User: The target is DUF721 domain-containing protein: MGEYSLGDALKYFLNHSKLKGYIQALQIEDVWEQIMGKTIAKYTEKIQIQGKTLFISTSMAPLKQELLYQKENIIKRVNETLGENTINNVVIQ
The starting antibody Fv, numbered sequentially along each chain: VH: EVQLQQSGAELVKPGASVKISCKASGYTFAFTESNWVKQSRGKSLEWIGYIFNYDADTNYNQRFKGKATLTVDKSSSTAYIQLNSLTSEDSAVYYCARNAFFLGDRMGYWGQGTSVTVSS VL: DIVMTQTTSSLSASLGDRVTISCRASQDITLKFNWYQQKPDGTVKLLLYYNYLLMSGVPSRFSGSGSGTDYSLTISNLEPEDIATYYCQQPLGDVETFGGGTKLEIK

This is the structural model for those sequences.
């Protein structure tokens, strides 16, 4: 049985909706926790998408350094979750 | 690749305590959680709790509060579980498991397990 | 606590078979659902997360399906290395819980 789940169908709809920008902004905090876990999300002070850029803020310097190292993987995982071409850049503040 | 190596099997008497170690090798210990899971002979896996390796913040399954104490030594990338006031019901295999960067709260890496046998 | 129920505790199948292992959650877990494999020697691996996403190195003959409270793991074209016990698990609740396990044996 090779059918899409309900979650996959909803993701497809959101990617092709004119509401995509607003829904992505509301979803990114949940997606971040899904990808990184509750603990890293706790130490993430702010996260948002503007245009095709993901902005991540943390005052924890070792975490900031690791996130900088992992930019390409962050782009990959966010796009896998929210839809291809959602972001193409990450800025860590 | 992340690997978790646990300390060896324990044979102990009722009332004793044991401390099991779980040493991580590979990258990034500090920003992950070390989970502990119990499996009694012929039974399912039972989650004990986790410890955040960076700051030692803990979250316990209520059923194991007072029985288990989780600690971590960041400098050696080693997590520990101490089991107190042992009874035959504590005889089990104990696993450490942890997430990794990009696995969220999922237990992607598991230690080999440590057998604890409590006998009189 | 969220109770995870695997009603089939063991099953036997032949090499090349397609088998399906079911798991039911006591409440909607919104696809936050994982499958683990435990080999006879005790080795445990995460197979699938979020119900249908394969861990790296897991063969494509493993697949997940379901939503809400009802989930399944399917193994197509059963191979000898698939002899194991399979556990479902949810990390959503304050207490993470596993199903009772389904032991897969090959005749």
């Amino acid at each position: 049985m090779g059918e899409y789940s309900l979650g996959d169908a909803l993701k497809y709809f959101l990617n092709h909706s004119k509401l995509k920008g607003y829904i992505q902004a509301l979803q990114i905090e949940d997606v971040w926790e899904q990808i990184m876990g509750k603990t890293i999300a706790k130490y993430t002070e702010k996260i948002q998408i503007q245009g095709k850029t993901l902005f991540i803020s943390t005052s924890m310097a070792p975490l900031k350094q690791e996130l900088l190292y992992q930019k390409e993987n962050i782009i990959k995982r966010v796009n896998e979750t929210l839809g291809e071409n959602t972001i193409n850049n990450v800025v860590i503040q | 690749e992340v690997q978790l190596q646990q300390s060896g099997a324990e044979l102990v008497k009722p009332g004793a305590s044991v401390k099991i170690s779980c040493k991580a090798s590979g990258y990034t210990f500090a920003f992950t959680e070390s989970n502990w899971v119990k499996q009694s002979r012929g039974k399912s896996l039972e989650w004990i709790g986790y410890i955040f390796n960076y700051d030692a913040d803990t979250n316990y399954n209520q059923r194991f509060k007072g029985k288990a104490t989780l600690t971590v030594d960041k400098s050696s990338s080693t997590a520990y579980i101490q089991l107190n006031s042992l009874t035959s019901e504590d005889s089990a295999v104990y696993y450490c498991a942890r997430n990794a960067f990009f696995l969220g709260d999922r237990m992607g890496y598991w230690g080999q397990g440590t057998s604890v046998t409590v006998s009189s | 606590d969220i109770v995870m129920t695997q009603t089939t505790s063991s099953l036997s199948a032949s090499l090349g078979d397609r088998v399906t292992i079911s798991c039911r959650a006591s409440q909607d877990i919104t696809l936050k659902f994982n499958w683990y494999q435990q080999k006879p020697d005790g080795t445990v691996k995460l197979l699938l997360y979020y119900n249908y996403l394969l861990m790296s190195g897991v063969p494509s003959r493993f697949s997940g399906s379901g939503s809400g409270t009802d989930y399944s793991l399917t193994i197509s074209n059963l191979e000898p290395e698939d002899i194991a016990t399979y556990y479902c698990q949810q990390p959503l609740g304050d207490v993470e819980t596993f199903g009772g396990g389904t032991k897969l044996e090959i005749k």

Advisor: All structures and changes in binding here come from computation, not measurement.

User: What does VH F102R do?

Advisor: Phe102, in CDR-H3, rests against the target's Ile35, Met36, Gln70, Asn73, Ile74 and Arg77, and its backbone hydrogen-bonds to Arg77. The mutant is predicted to bind more weakly, with no reliable pose. A positive charge probably suits neither the hydrophobic residues nor nearby Arg77.

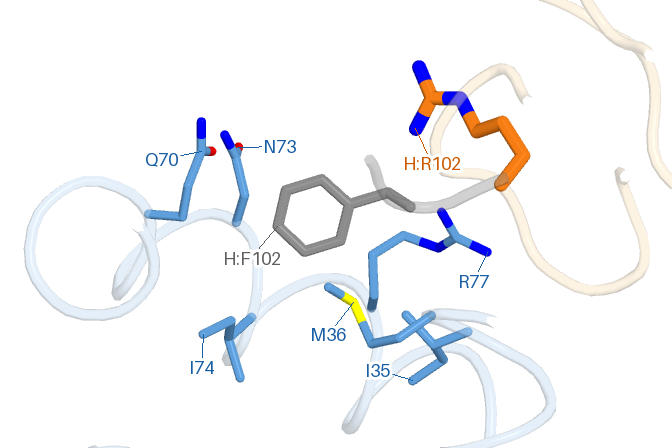
VH F102R overlaid on the earlier pose near Ile35, Met36 and Arg77, with the old side chain gray, the new orange and the target's residues blue. Dashes in these pictures mark polar contacts in a single prediction; a bond that most other predictions lack is treated as absent in the text.

User: And VH F101W?

Advisor: Phe101 nestles among the target's Met36, Ile40, Glu66, Leu67 and Gln70. With tryptophan, the antibody is predicted to bind more weakly. Its placement is uncertain, but the larger ring may crowd this patch.

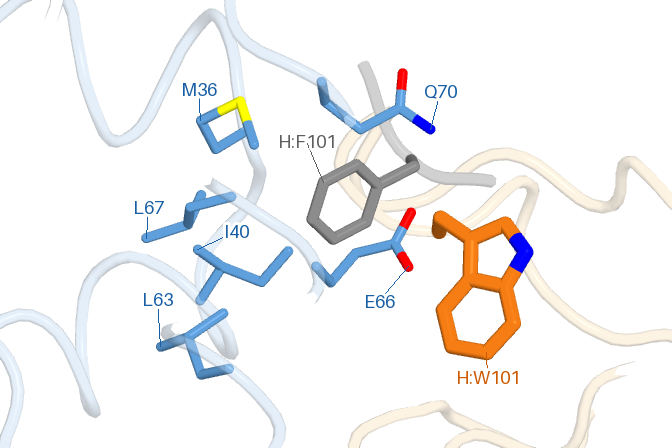
VH F101W beside the target's Met36, Ile40, Leu67 and Gln70.

User: What about VH D55I+F102W+G104N with VL Y52I?

Advisor: VH Asp55 hydrogen-bonds to the target's Tyr43, Phe102 lies against Met36 and its neighbours, and Gly104 pairs backbone to backbone with Ile35. VL Tyr52 has no lasting contact. This combination is predicted to bind more weakly and has no dependable pose. Isoleucine cannot replace Asp55's side-chain hydrogen bond, though any of the mutations could be responsible.

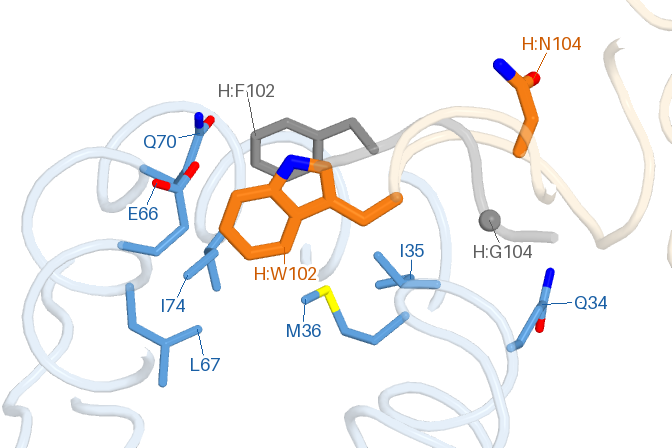
VH F102W and G104N near the target's Ile35, Met36 and Gln70.

User: How does VH Y50K+G104D+D105N with VL L31T fare?

Advisor: VH Tyr50 grazes the target's Lys38, and Gly104 bonds to Ile35. Asp105 lies against Gly37 and Lys38, hydrogen-bonding to the latter's backbone, near like-charged Glu33. VL Leu31 makes no steady contact. The mutant is predicted to bind more weakly. Its pose is unresolved, but adding a positive charge and removing a negative one near Lys38 could be unfavorable.

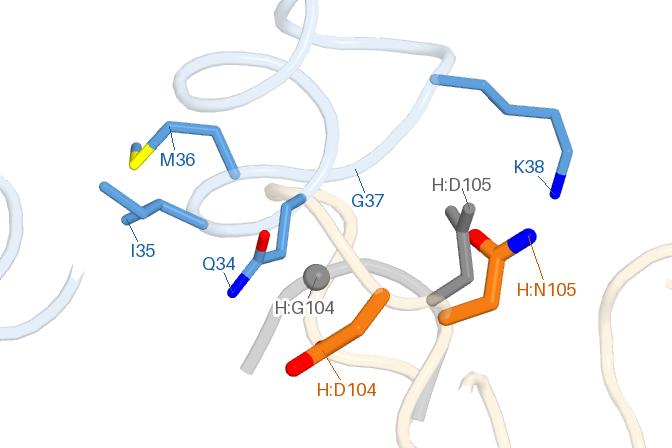
VH G104D and D105N overlaid on the earlier pose, by the target's Ile35, Gly37 and Lys38.

User: And VH Y50F+D55I+F102Y+D105A?

Advisor: Tyr50 and Asp105 sit by the target's Lys38, Asp55 bonds to Tyr43, and Phe102 covers the patch around Met36. Again the antibody is predicted to bind more weakly, without a trustworthy pose. Losing both aspartates' polar groups may matter, but their effects cannot be separated from the others.

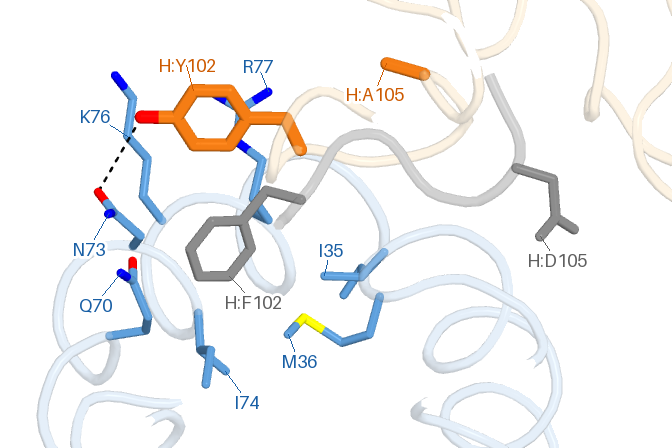
VH F102Y and D105A, with the target's Ile35, Met36 and Arg77.

User: What happens with VH D55N+F101W+L103D+R106L?

Advisor: Asp55 bonds to the target's Tyr43, Phe101 contacts Met36 and Ile40, Leu103 brushes Ile35, and Arg106 is near like-charged Arg77. The mutant is predicted to bind more weakly, and no clear pose emerges. F101W was unfavorable alone, so it plausibly contributes.

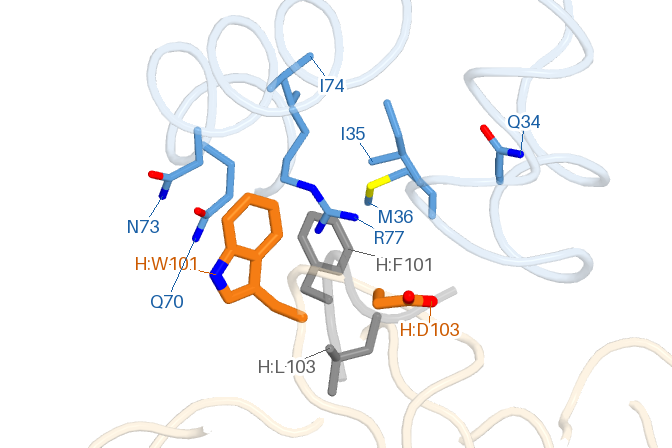
VH F101W and L103D near the target's Ile35, Met36 and Gln70.

User: What about VH F29N+E33D+F102L with VL G93S?

Advisor: VH Glu33 hydrogen-bonds to the target's Thr39, and Phe102 stretches from Ile35 to Arg77. VH Phe29 and VL Gly93 have no stable contacts. This mutant is predicted to bind far more tightly and becomes the best design so far.

VH Asn29 gains a hydrogen bond to Glu66, Asp33 keeps the one to Thr39, and Leu102 touches just Met36, Gln70 and Asn73. VL Ser93 skims Lys38. VH Phe31 now reaches Glu66, and Phe52 reaches Ile40. The new bond and a closer fit may both help, but no single mutation can take the credit.

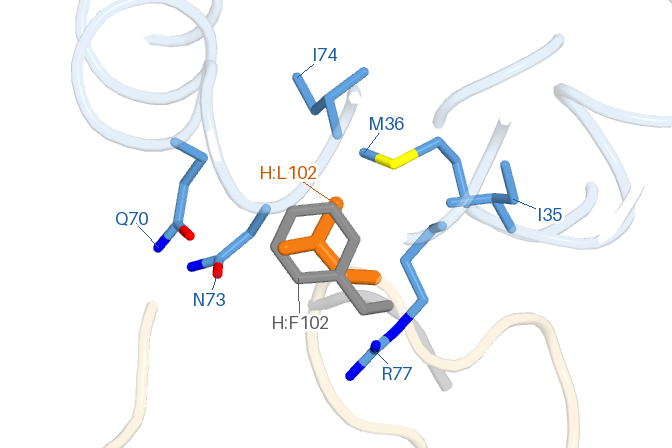
VH F102L beside the target's Met36, Gln70 and Asn73.

User: From there, what does VH D57V+F101M+G104V with VL Y50E do?

Advisor: VH Asp57 forms a salt bridge with the target's Lys42, Phe101 contacts Met36, Leu63, Glu66 and Gln70, and Gly104 bonds to Ile35. VL Tyr50 leans on Gln34. The result is predicted to bind far more weakly. No pose is convincing, though losing a salt bridge and an aromatic ring while crowding Ile35 could explain it.

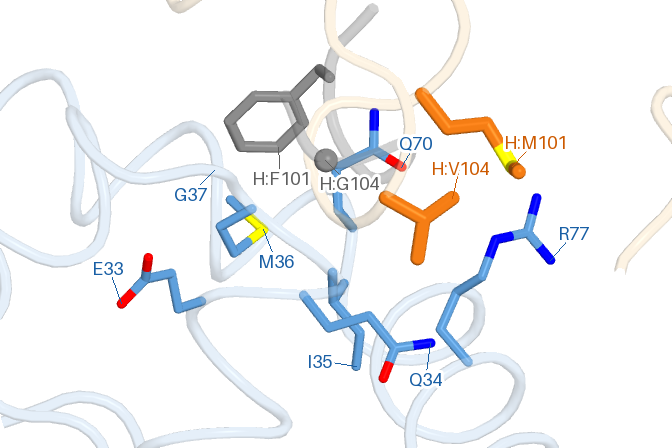
VH F101M and G104V overlaid on the earlier pose, near the target's Ile35, Met36 and Gln70.

User: And VH L102G alone?

Advisor: Leu102 touches the target's Met36, Gln70 and Asn73. Without its side chain, the design is predicted to bind more weakly. Gly102 only grazes Ile35, Met36 and Arg77. VH Arg106 gains a hydrogen bond to Gln34's backbone, but VH Phe31 loses Glu66 and VL Glu96 loses a salt bridge with Lys38. In this setting, leucine may help seat the surrounding loops.

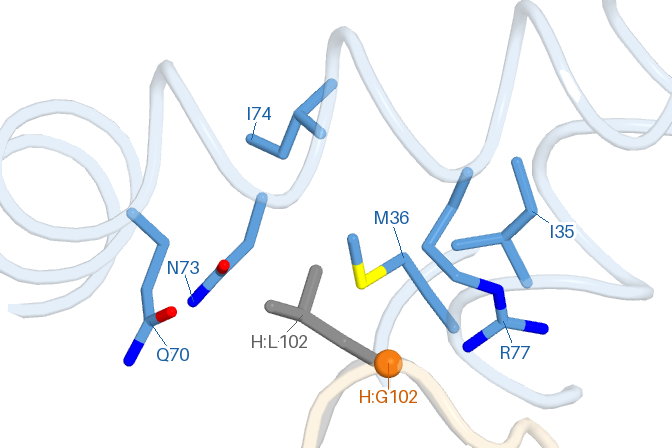
VH L102G near the target's Ile35, Met36 and Arg77.

User: What about VH F101H?

Advisor: Phe101 sits against the target's Met36, Leu63, Glu66 and Gln70. The histidine mutant is predicted to bind far more weakly and cannot be placed reliably. A smaller, polar ring probably serves Met36 and Leu63 poorly.

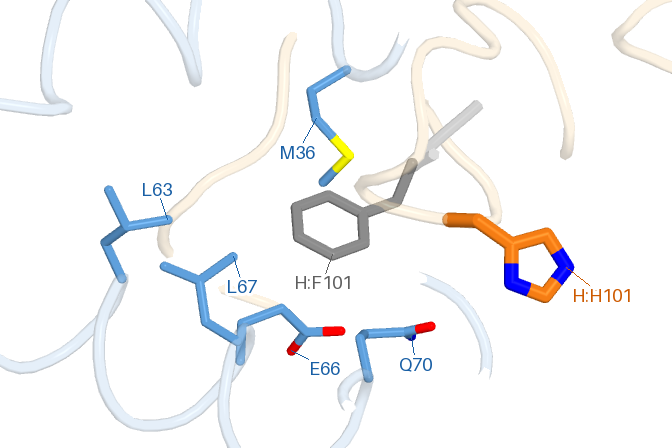
VH F101H among the target's Met36, Leu63, Glu66 and Gln70.

User: How about VH F31L+F101Y+L102Y with VL L53W?

Advisor: VH Phe31 contacts the target's Ile40, Met60, Pro62, Leu63 and Glu66. Phe101 and Leu102 share Met36 and Gln70, while VL Leu53 has no steady partner. Together, these give a mutant predicted to bind more weakly.

VH Leu31 retains Pro62, Leu63 and Glu66. Tyr101 touches only Gln70, with a hydrogen bond, and Tyr102 only Asn73. VL Trp53 reaches Glu80, and VL Ser93 gains a backbone hydrogen bond to Lys38. These gains apparently fail to offset the lost hydrophobic contact with Met36.

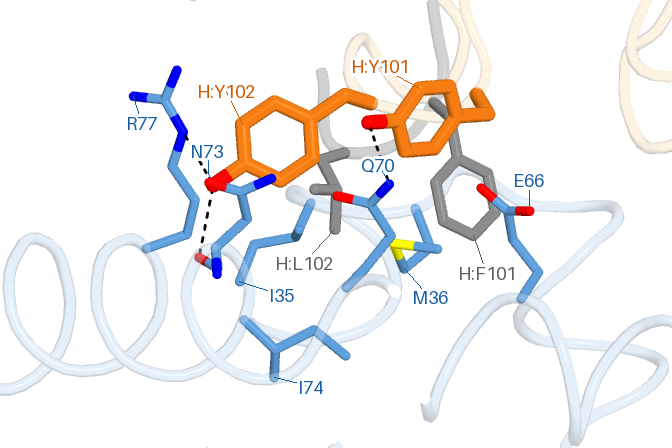
VH L102Y and F101Y near the target's Met36, Gln70 and Asn73.

User: And VH F31L by itself?

Advisor: Phe31, in CDR-H1, spans the target's Ile40, Met60, Pro62, Leu63 and Glu66. Leucine here is predicted to bind more tightly, giving the best design so far. It gives up Ile40 and Met60, but VH Phe101 picks up the first and Phe52 the second, while Asp33 settles against Thr39. The smaller side chain seems to let its neighbours approach. The previous mutant's setback therefore probably came from its other mutations.

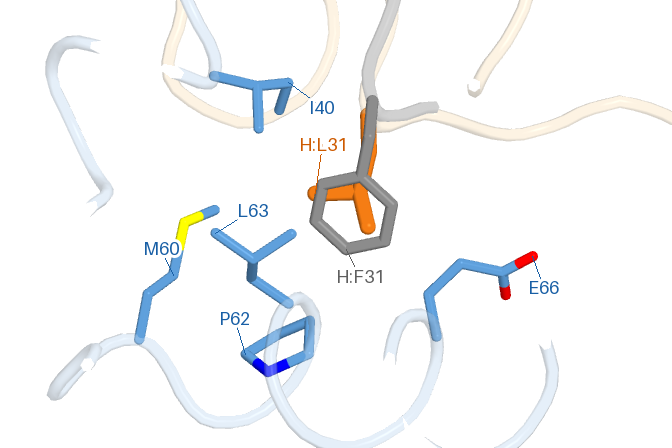
VH F31L with the target's Ile40, Met60, Pro62, Leu63 and Glu66.

User: What does VH L31H+G104W+D105E with VL K32S do?

Advisor: VH Leu31 rests on the target's Pro62, Leu63 and Glu66, Gly104 bonds to Ile35, and Asp105 now also forms a salt bridge with Lys38. VL Lys32 brushes Asp30 and Gln34. This mutant is predicted to bind far more weakly, with its pose in doubt. Tryptophan may not fit where the backbones meet, though that mutation is not isolated.

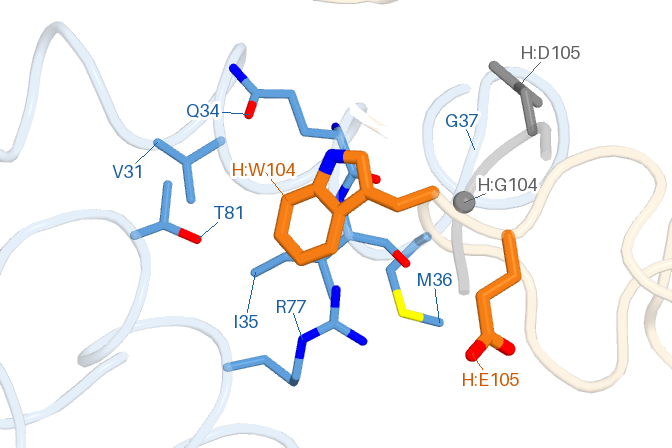
VH G104W and D105E overlaid on the earlier pose, by the target's Ile35, Met36 and Gly37.

User: And VH D57P+L102I+D105G with VL E96G?

Advisor: VH Asp57 pairs with the target's Lys42, and VH Asp105 and VL Glu96 with Lys38. VH Leu102 touches Met36, Gln70 and Asn73, its backbone bonding to Arg77. The antibody is predicted to bind far more weakly. There is no credible pose, but removing these acidic partners of the lysines is a likely cause.

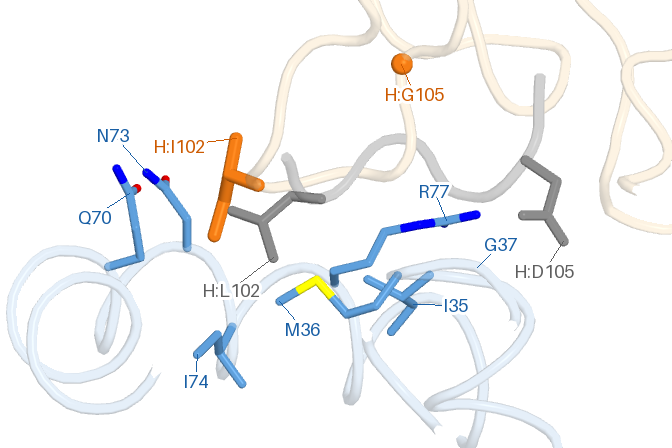
VH L102I and D105G near the target's Met36, Gly37 and Arg77.

User: What about VH A30I+D55N+L102G with VL D94T?

Advisor: VH Asp55 hydrogen-bonds to the target's Tyr43, and Leu102 contacts Met36, Gln70, Asn73 and Arg77. VH Ala30 and VL Asp94 make no lasting contact. The mutant is predicted to bind more tightly and is carried forward.

The pose shifts. VH Asn55 keeps the bond to Tyr43, Asp57 adds another, and Gly102 retains only the backbone bond to Arg77. VH Ile30 and VL Thr94 still have no steady partners. L102G alone was unfavorable earlier, so its effect may depend on the surrounding sequence and pose. The contacts do not fully explain the gain.

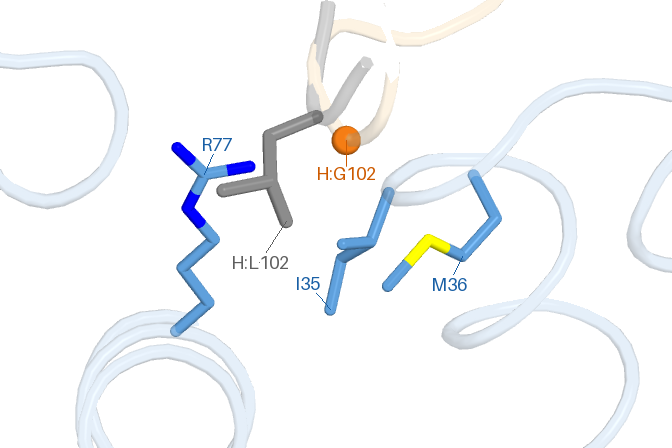
VH L102G near the target's Ile35, Met36 and Arg77, with the old binder overlaid on the new pose.

User: Which design is best overall?

Advisor: That one, which is predicted to bind far more tightly than the start and has a confidently modelled interface. It carries VH F29N+A30I+F31L+E33D+D55N+F102G and VL G93S+D94T: VH: EVQLQQSGAELVKPGASVKISCKASGYTNILTDSNWVKQSRGKSLEWIGYIFNYNADTNYNQRFKGKATLTVDKSSSTAYIQLNSLTSEDSAVYYCARNAFGLGDRMGYWGQGTSVTVSS VL: DIVMTQTTSSLSASLGDRVTISCRASQDITLKFNWYQQKPDGTVKLLLYYNYLLMSGVPSRFSGSGSGTDYSLTISNLEPEDIATYYCQQPLSTVETFGGGTKLEIK

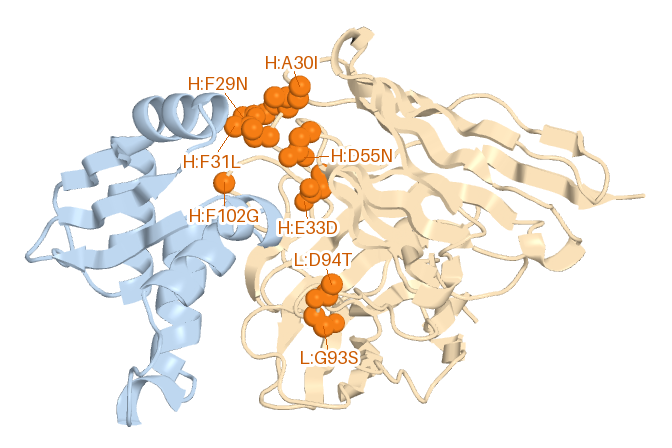
The final complex, with the target pale blue, the binder pale orange and side chains that differ from the start as orange spheres.

User: What does this target want from a binder?

Advisor: The predictions favor hydrophobic side chains of the right size: phenylalanine at VH 101 against the target's Met36, Ile40 and Leu63, and leucine at VH 31 against Pro62 and Leu63. VH Phe52 and Tyr54 cover Met60.

Around these, they favor acidic partners for the target's lysines, with VH Asp57 at Lys42 and VH Asp105 and VL Glu96 at Lys38. Short polar side chains supply hydrogen bonds, VH Asp33 to Thr39 and Asn55 to Tyr43. CDR-H3 also uses its backbone, through Gly102 to Arg77 and Leu103 and Gly104 to Ile35.

They disfavor tryptophan or histidine at VH 101 and arginine at VH 102, where leucine or glycine can serve depending on context. Replacing VH Gly104 or removing the lysines' acidic partners also looks risky, though that evidence comes only from combined mutations.